# Editing an antibody Fv against an alpha amylase C-terminal domain

The target chain ends in a valine, a hydrophobic side chain that follows directly on a glutamate and an aspartate. This tail belongs to an alpha amylase C-terminal domain-containing protein from Salmonella enterica, and the binder is an antibody Fv. Nothing here is measured in the lab: every structure and every effect is a computational prediction.

Target: SNCIAFSRSGTEENPGCVVVLSNGDDGEKTLLLGDNYANKTWRDFLGNRNEHVVTNDQGEATFFCNAGSVSVWVIEDV

Starting Fv: VH: EVQLVESGGGLVQPGGSLRLSCAASGFTVDDYAIHWVRQAPGKGLEWVGALAVSGTPYYNSNLKSRFTISRDTSKNTVYLQMNSLRAEDTAVYYCARILIRGLSRAIGYWGQGTLVTVSS VL: DIQMTQSPSSLSASVGDRVTITCRASESISSWLSWYQQKPGKAPKLLIYNANKLQSGVPSRFSGSGSGTDFTLTISSLQPEDFATYYCKQYYTVPFTFGQGTKVEIK

The predicted pose of the binder on its target:
Amino acid sequence: SNCIAFSRSGTEENPGCVVVLSNGDDGEKTLLLGDNYANKTWRDFLGNRNEHVVTNDQGEATFFCNAGSVSVWVIEDV
Amino acid sequence: EVQLVESGGGLVQPGGSLRLSCAASGFTVDDYAIHWVRQAPGKGLEWVGALAVSGTPYYNSNLKSRFTISRDTSKNTVYLQMNSLRAEDTAVYYCARILIRGLSRAIGYWGQGTLVTVSS
Amino acid sequence: DIQMTQSPSSLSASVGDRVTITCRASESISSWLSWYQQKPGKAPKLLIYNANKLQSGVPSRFSGSGSGTDFTLTISSLQPEDFATYYCKQYYTVPFTFGQGTKVEIK
Repeated sequence: SNCIAFSRSGTEENPGCVVVLSNGDDGEKTLLLGDNYANKTWRDFLGNRNEHVVTNDQGEATFFCNAGSVSVWVIEDV
Repeated sequence: EVQLVESGGGLVQPGGSLRLSCAASGFTVDDYAIHWVRQAPGKGLEWVGALAVSGTPYYNSNLKSRFTISRDTSKNTVYLQMNSLRAEDTAVYYCARILIRGLSRAIGYWGQGTLVTVSS
Repeated sequence: DIQMTQSPSSLSASVGDRVTITCRASESISSWLSWYQQKPGKAPKLLIYNANKLQSGVPSRFSGSGSGTDFTLTISSLQPEDFATYYCKQYYTVPFTFGQGTKVEIK
């Protein structure tokens, strides 16, 4: 596969992140992060993607990255 | 000591504009989300919007087209720009900071409020 | 938008009474709910966050419970300084919303 993703667990005060990498075409991966991450808005910390991603009631969402690139998604602190 | 001090309120005619300021001390305004909440005389609390740590603004959907939230980190100040004001915008406006960063984002610190009166 | 409905809208109570205020969300908000106390002419003050966590400096007679849609603020033994208006607030999804308030008065 030319696209992988992983998440790093965090704490309540220091939430983790989601990293998506592709060494080929545009990539996407769906991750289930759990109830504590339900209905959270995520942004790409690196600015390579401009959209926001919102996790559902189970803390699940699809995260994207550009071709041959990386995105690092962090929770919008609002 | 965390403090938030609102200013810029006053009397304005319908259709007018007003910019409220929220001067922060004891923390840096780009480190915590800042919210605006209003309260019409004798009424309950209404969320106006917020500026996320990232600088992305979020608004009450009924106010989005008329109100803008921004910040000036060099002055440690958040602004609420209000345009096309209506009588129903008459309220005390509070700025407020989240209690802690992270997943749990309850509002924890409030300013004293500034009164905006929109009247003919 | 998520509507927050408080009950009762007002109540009269005596010092020493146990007071219970409820807040119901129109859809699940998990535990993302806070309670505020407001006295006339003053800004609101945080009492409880994340449904049941007591804010620093708030007396232990205040407690919160619930998750999902049904939440309760309890004052175990009402004191003279507790006569105020109480609001719940959800912060599960934008726009964030408050309950309409519950006024607690001296009987």

Binder residues carry H: or L: for the heavy or light chain and are numbered sequentially, not by an antibody scheme. Target residues have no prefix.

In the starting model, the heavy-chain loops surround E76, D77 and V78. CDR-H3 and CDR-L2 also reach E12, while CDR-L3 meets N39 and D57. Each mutant is compared with the parent sequence, the best design up to that point.

## H:S54N

H:S54N is predicted to be deleterious. The CDR-H2 serine hydrogen-bonds to E76 and lies against R43. The mutant cannot be placed reliably, so a poor fit for the longer amide is only an inference.

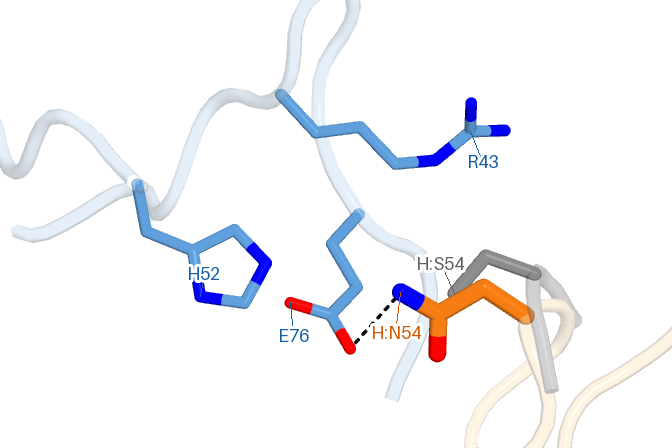
H:S54N near target R43, H52 and E76, with the old side chain gray, the new one orange and target residues blue. These views use one predicted model apiece and draw its polar contacts as dashes; the text counts only contacts that most of the models share.

## H:A52F

Predicted affinity falls sharply with H:A52F. This CDR-H2 alanine sits against E76 and V78, where there is probably no room for a ring. No dependable complex emerges with phenylalanine.

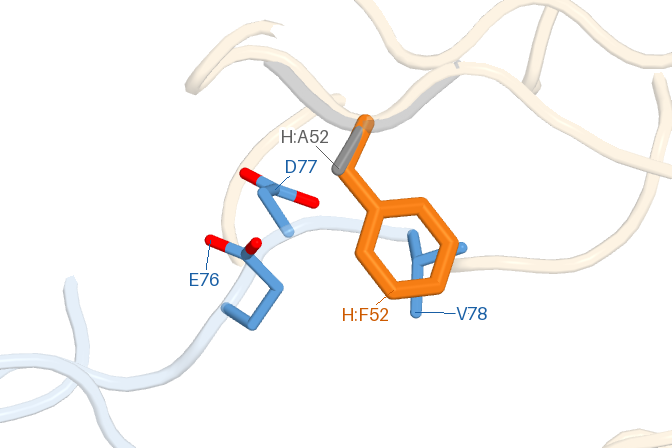
H:A52F laid onto the parent's pose, beside target E76, D77 and V78.

## H:S54E

H:S54E is computed to be unfavorable, and its placement is uncertain. Glutamate cannot donate serine's hydrogen bond to E76 and may repel it. Since neutral asparagine also loses ground, size is a likelier shared cause than charge.

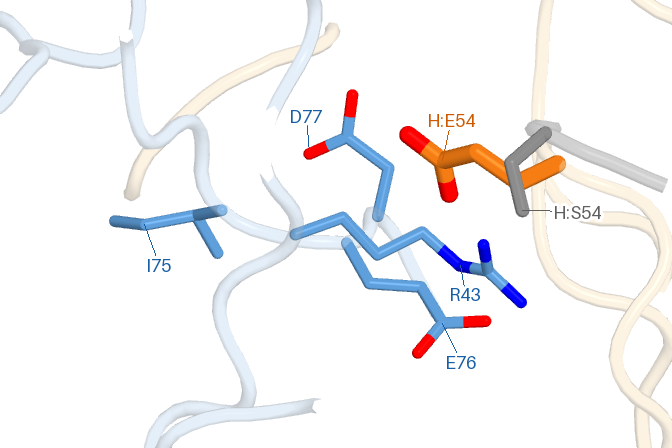
H:S54E with target R43, I75, E76 and D77.

## H:A33R

H:A33R is predicted to be strongly deleterious. The alanine methyl in CDR-H1 rests on V78, a nonpolar contact that a long, charged side chain would plausibly disrupt. The model finds no convincing arrangement for this mutant.

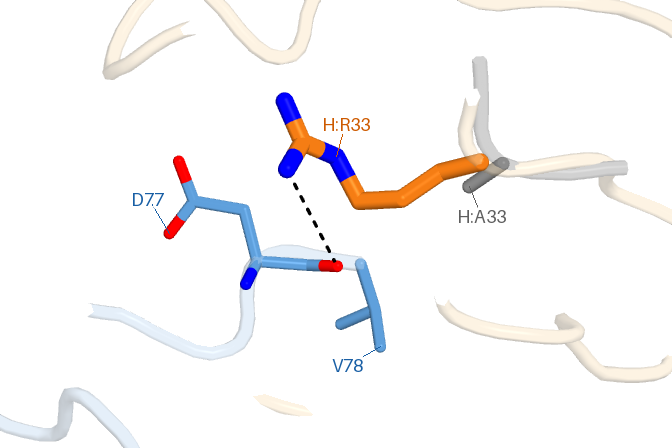
H:A33R beside target D77 and V78.

## H:A33K/H:I98Y/L:Y92N

With H:A33K/H:I98Y/L:Y92N, predicted affinity falls steeply. In the parent, H:A33 contacts V78, H:I98 grazes D77 and V78, and L:Y92 hydrogen-bonds to N39 and D57. The mutant's contacts are too uncertain to read. Lysine recalls the arginine at H:33, but the blame cannot be assigned to one edit.

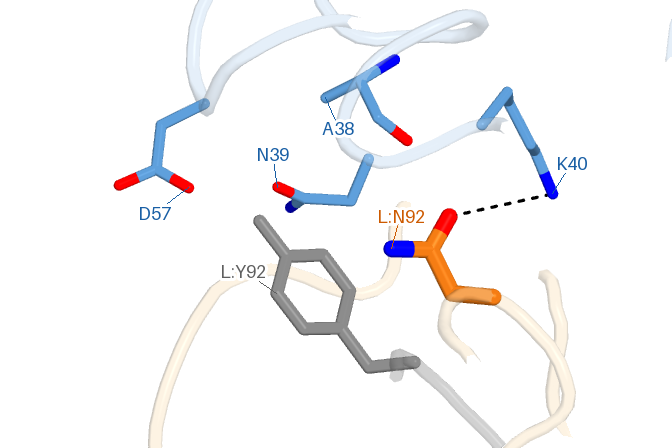
L:Y92N with target A38, N39, K40 and D57.

## H:S104N/L:N50P

H:S104N/L:N50P is predicted to be neutral, and the parent sequence stays. Both original residues hydrogen-bond to E12. Afterward, H:N104 only brushes K40 and L:P50 has no persistent contact, which suggests those bonds are dispensable.

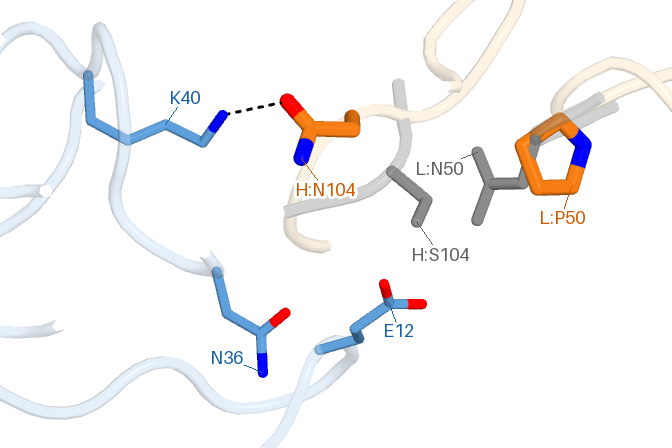
H:S104N/L:N50P near target E12, N36 and K40.

## L:Y92S

L:Y92S is computed to be favorable and enters the parent sequence. The CDR-L3 tyrosine lies against N39, bonds to it through the backbone and reaches D57. Serine keeps only a hydrogen bond to N39, but L:S28 now bonds to D57 and L:W32 to the A38 backbone.

The smaller residue may let CDR-L1 settle closer. That apparently outweighs losing the H:R101 salt bridge to D77 and the hydrogen bonds from H:R105 to the E76 backbone and from L:N50 to E12.

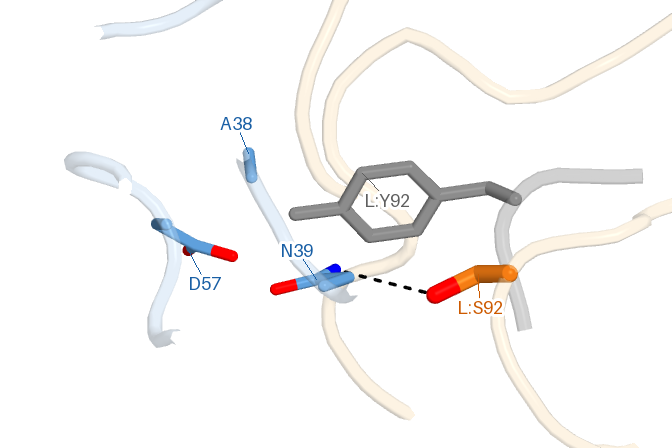
L:Y92S beside target A38, N39 and D57.

## H:S54F/L:S28R/L:F96W

H:S54F/L:S28R/L:F96W is predicted to be highly deleterious. Bulky residues replace the serines bonded to E76 and D57, and the ring against V78 grows. Crowding is plausible, though there is no trustworthy structure to show where.

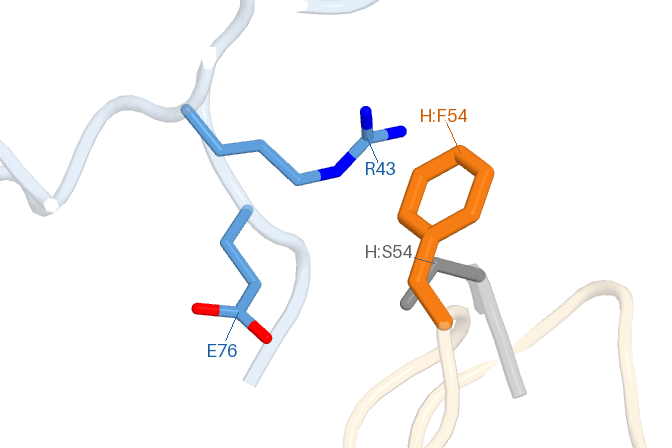
H:S54F with target R43 and E76.

## H:A33P/H:G102A

Predicted affinity falls with H:A33P/H:G102A. Proline keeps the V78 contact and adds D77. The CDR-H3 alanine retains glycine's backbone bond to D77, adds one to K40 and touches P15, while H:R101 regains its salt bridge. These gains do not explain the decline.

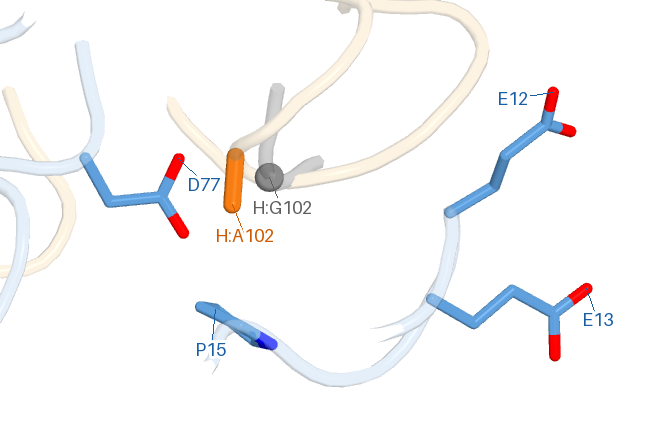
H:G102A near target E12, E13, P15 and D77.

## H:A52P/H:L103F/H:R105G

H:A52P/H:L103F/H:R105G is computed to be very unfavorable. Proline preserves alanine's contacts, but H:F103 keeps only Y37, giving up leucine's contacts with E12, P15 and K40. Glycine exchanges arginine's packing against V78 for a backbone bond, and H:V53 lets go of D77. The grip on the tail seems to shift, with no single edit demonstrably responsible.

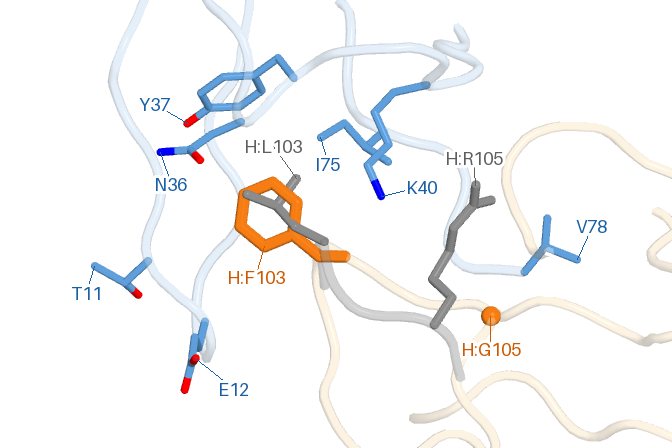
H:L103F/H:R105G among target E12, Y37, K40 and V78.

## H:I100R/H:R105N

Predicted affinity rises with H:I100R/H:R105N, and both CDR-H3 edits are carried forward. H:R100 lies against E13, as the isoleucine does in the parent. H:N105 stays against V78 and hydrogen-bonds to D77 and the V78 backbone. H:H35 also bonds to that backbone, and H:R101 recovers its salt bridge to D77.

Together the edits move a positive charge from beside K40 to an acidic loop. Both this and the new bonds could contribute.

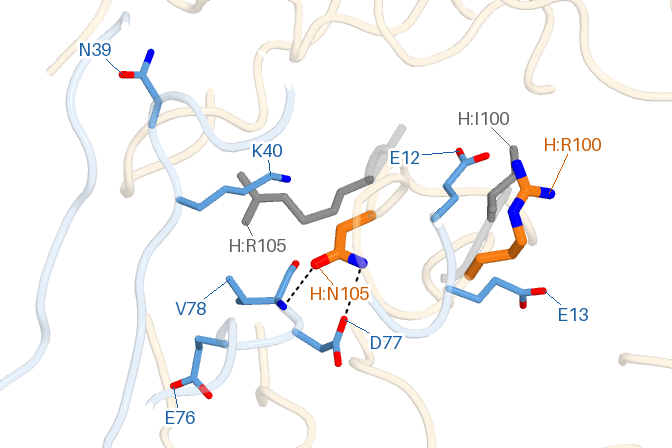
H:I100R/H:R105N with target E12, E13, K40, D77 and V78.

## H:G102D/L:S30N/L:F96H

H:G102D/L:S30N/L:F96H is predicted to be beneficial and becomes the parent sequence. Where glycine offers only a backbone bond to D77, aspartate also packs against P15 and I75, hydrogen-bonds to the G16 backbone and uses its own backbone to reach K40. It does so despite sitting near the negative charge of D77.

In CDR-L1, L:N30 turns a glancing contact into packing with A38 and a hydrogen bond to D57. L:H96 stays against V78, while H:A52 loses touch with the tail. The new contacts at H:102 and L:30 are plausible sources of the gain, but their shares are unknown.

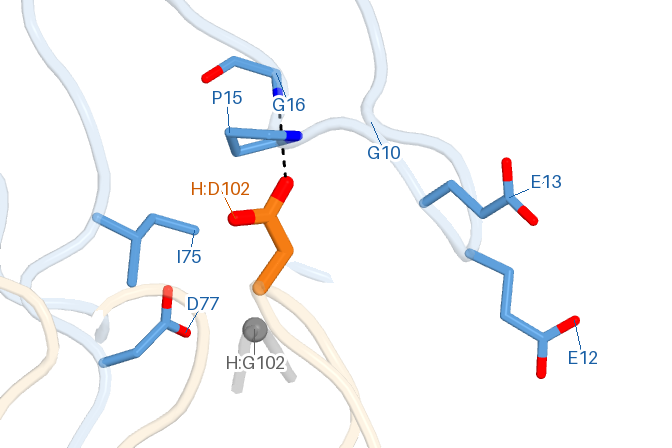
H:G102D among target P15, G16, I75 and D77.

## H:I98M/L:S92T

H:I98M/L:S92T is computed to be strongly unfavorable. Methionine meets D77 more fully than isoleucine, while threonine loses serine's hydrogen bond to N39. The bonds from H:N105 to D77 and L:N30 to D57 also disappear, so these conservative edits may displace their neighbors.

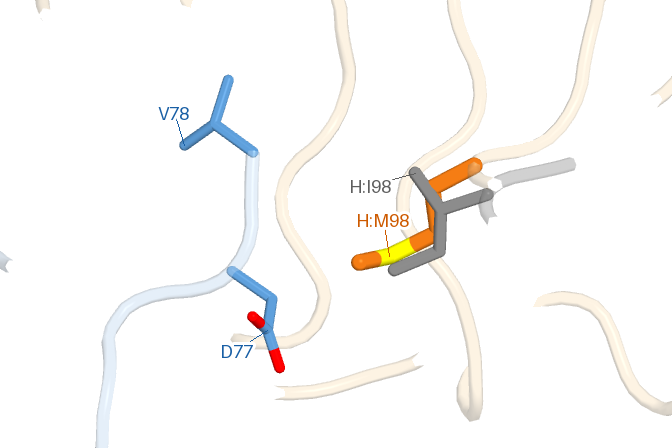
H:I98M beside target D77 and V78.

## H:V53H/H:N105H

For H:V53H/H:N105H, predicted affinity falls a long way. H:H53 holds on to D77 and adds a side-chain bond, but H:H105 merely rests against D77, without asparagine's bonds to it and to V78. H:A33 and H:H35 also come off V78, a loss that new polar contacts apparently cannot repay.

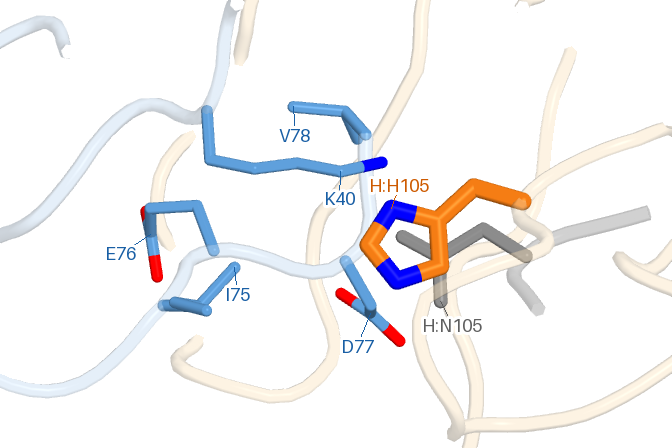
H:N105H with target K40, I75, E76, D77 and V78.

## H:D102Q

H:D102Q is predicted to be deleterious. Glutamine keeps aspartate's packing and hydrogen bonds and removes the like charge near D77, so the contacts do not account for the result. It does isolate a predicted preference for aspartate over glutamine.

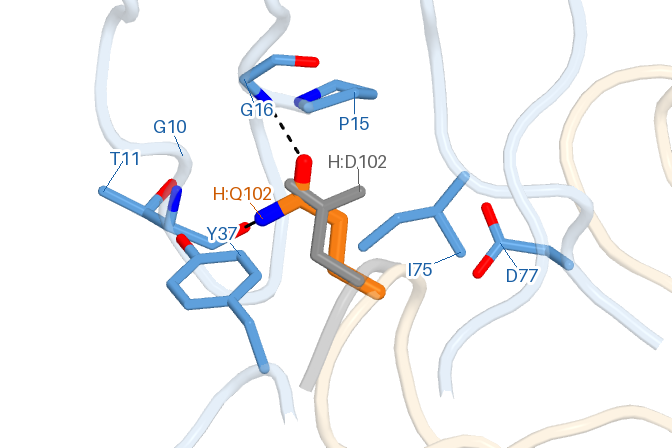
H:D102Q near target P15, G16, I75 and D77.

## H:L103H

H:L103H is computed to be highly unfavorable. Leucine lies against N36 and Y37, whereas histidine leaves them for I75 and hydrogen bonds with G16, K40 and D77. H:R101 meanwhile loses P15 and its D77 salt bridge. The polar ring seems to abandon useful packing and compete with its own loop.

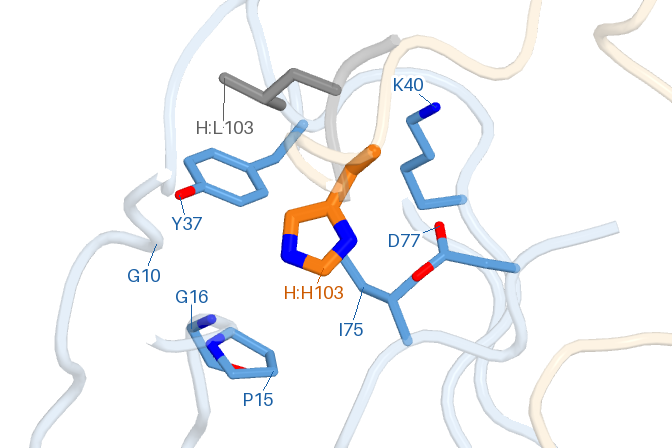
H:L103H among target G16, Y37, K40, I75 and D77.

## The design with H:I100R/H:G102D/H:R105N/L:S30N/L:Y92S/L:F96H

The best design overall carries these six edits. Its predicted affinity is far above that of the start, though the modelled interface is only moderately confident.

Final Fv: VH: EVQLVESGGGLVQPGGSLRLSCAASGFTVDDYAIHWVRQAPGKGLEWVGALAVSGTPYYNSNLKSRFTISRDTSKNTVYLQMNSLRAEDTAVYYCARILRRDLSNAIGYWGQGTLVTVSS VL: DIQMTQSPSSLSASVGDRVTITCRASESINSWLSWYQQKPGKAPKLLIYNANKLQSGVPSRFSGSGSGTDFTLTISSLQPEDFATYYCKQYSTVPHTFGQGTKVEIK

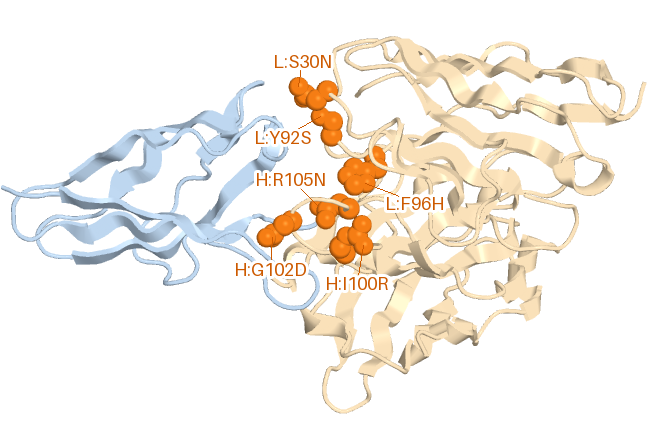
The final complex, with the target pale blue, the binder pale orange and side chains that differ from the start as orange spheres.

## What this target wants

The predictions favor a close fit around the target's tail. V78 is enclosed by H:A33, H:H35, H:Y58, L:V94 and L:H96. E76 takes hydrogen bonds from the hydroxyls of H:S54 and H:Y58, and D77 is held by the H:V53 backbone, the positive H:R101 and the small amide of H:N105.

Beyond the tail, they favor leucine at H:103 against N36 and Y37, aspartate at H:102 beside P15 and G16, and serine at L:92 for N39. Arginine at H:100 pairs with E12 in the final model, and asparagine at L:30 reaches D57, although these, like H:N105 and L:H96, are supported only in combination.

The predictions argue against bulky replacements at H:33 and H:52, side chains longer than serine at H:54, and a polar ring at H:103. They also caution against adding contacts to D77 at the expense of the packing and hydrogen bonds already around it.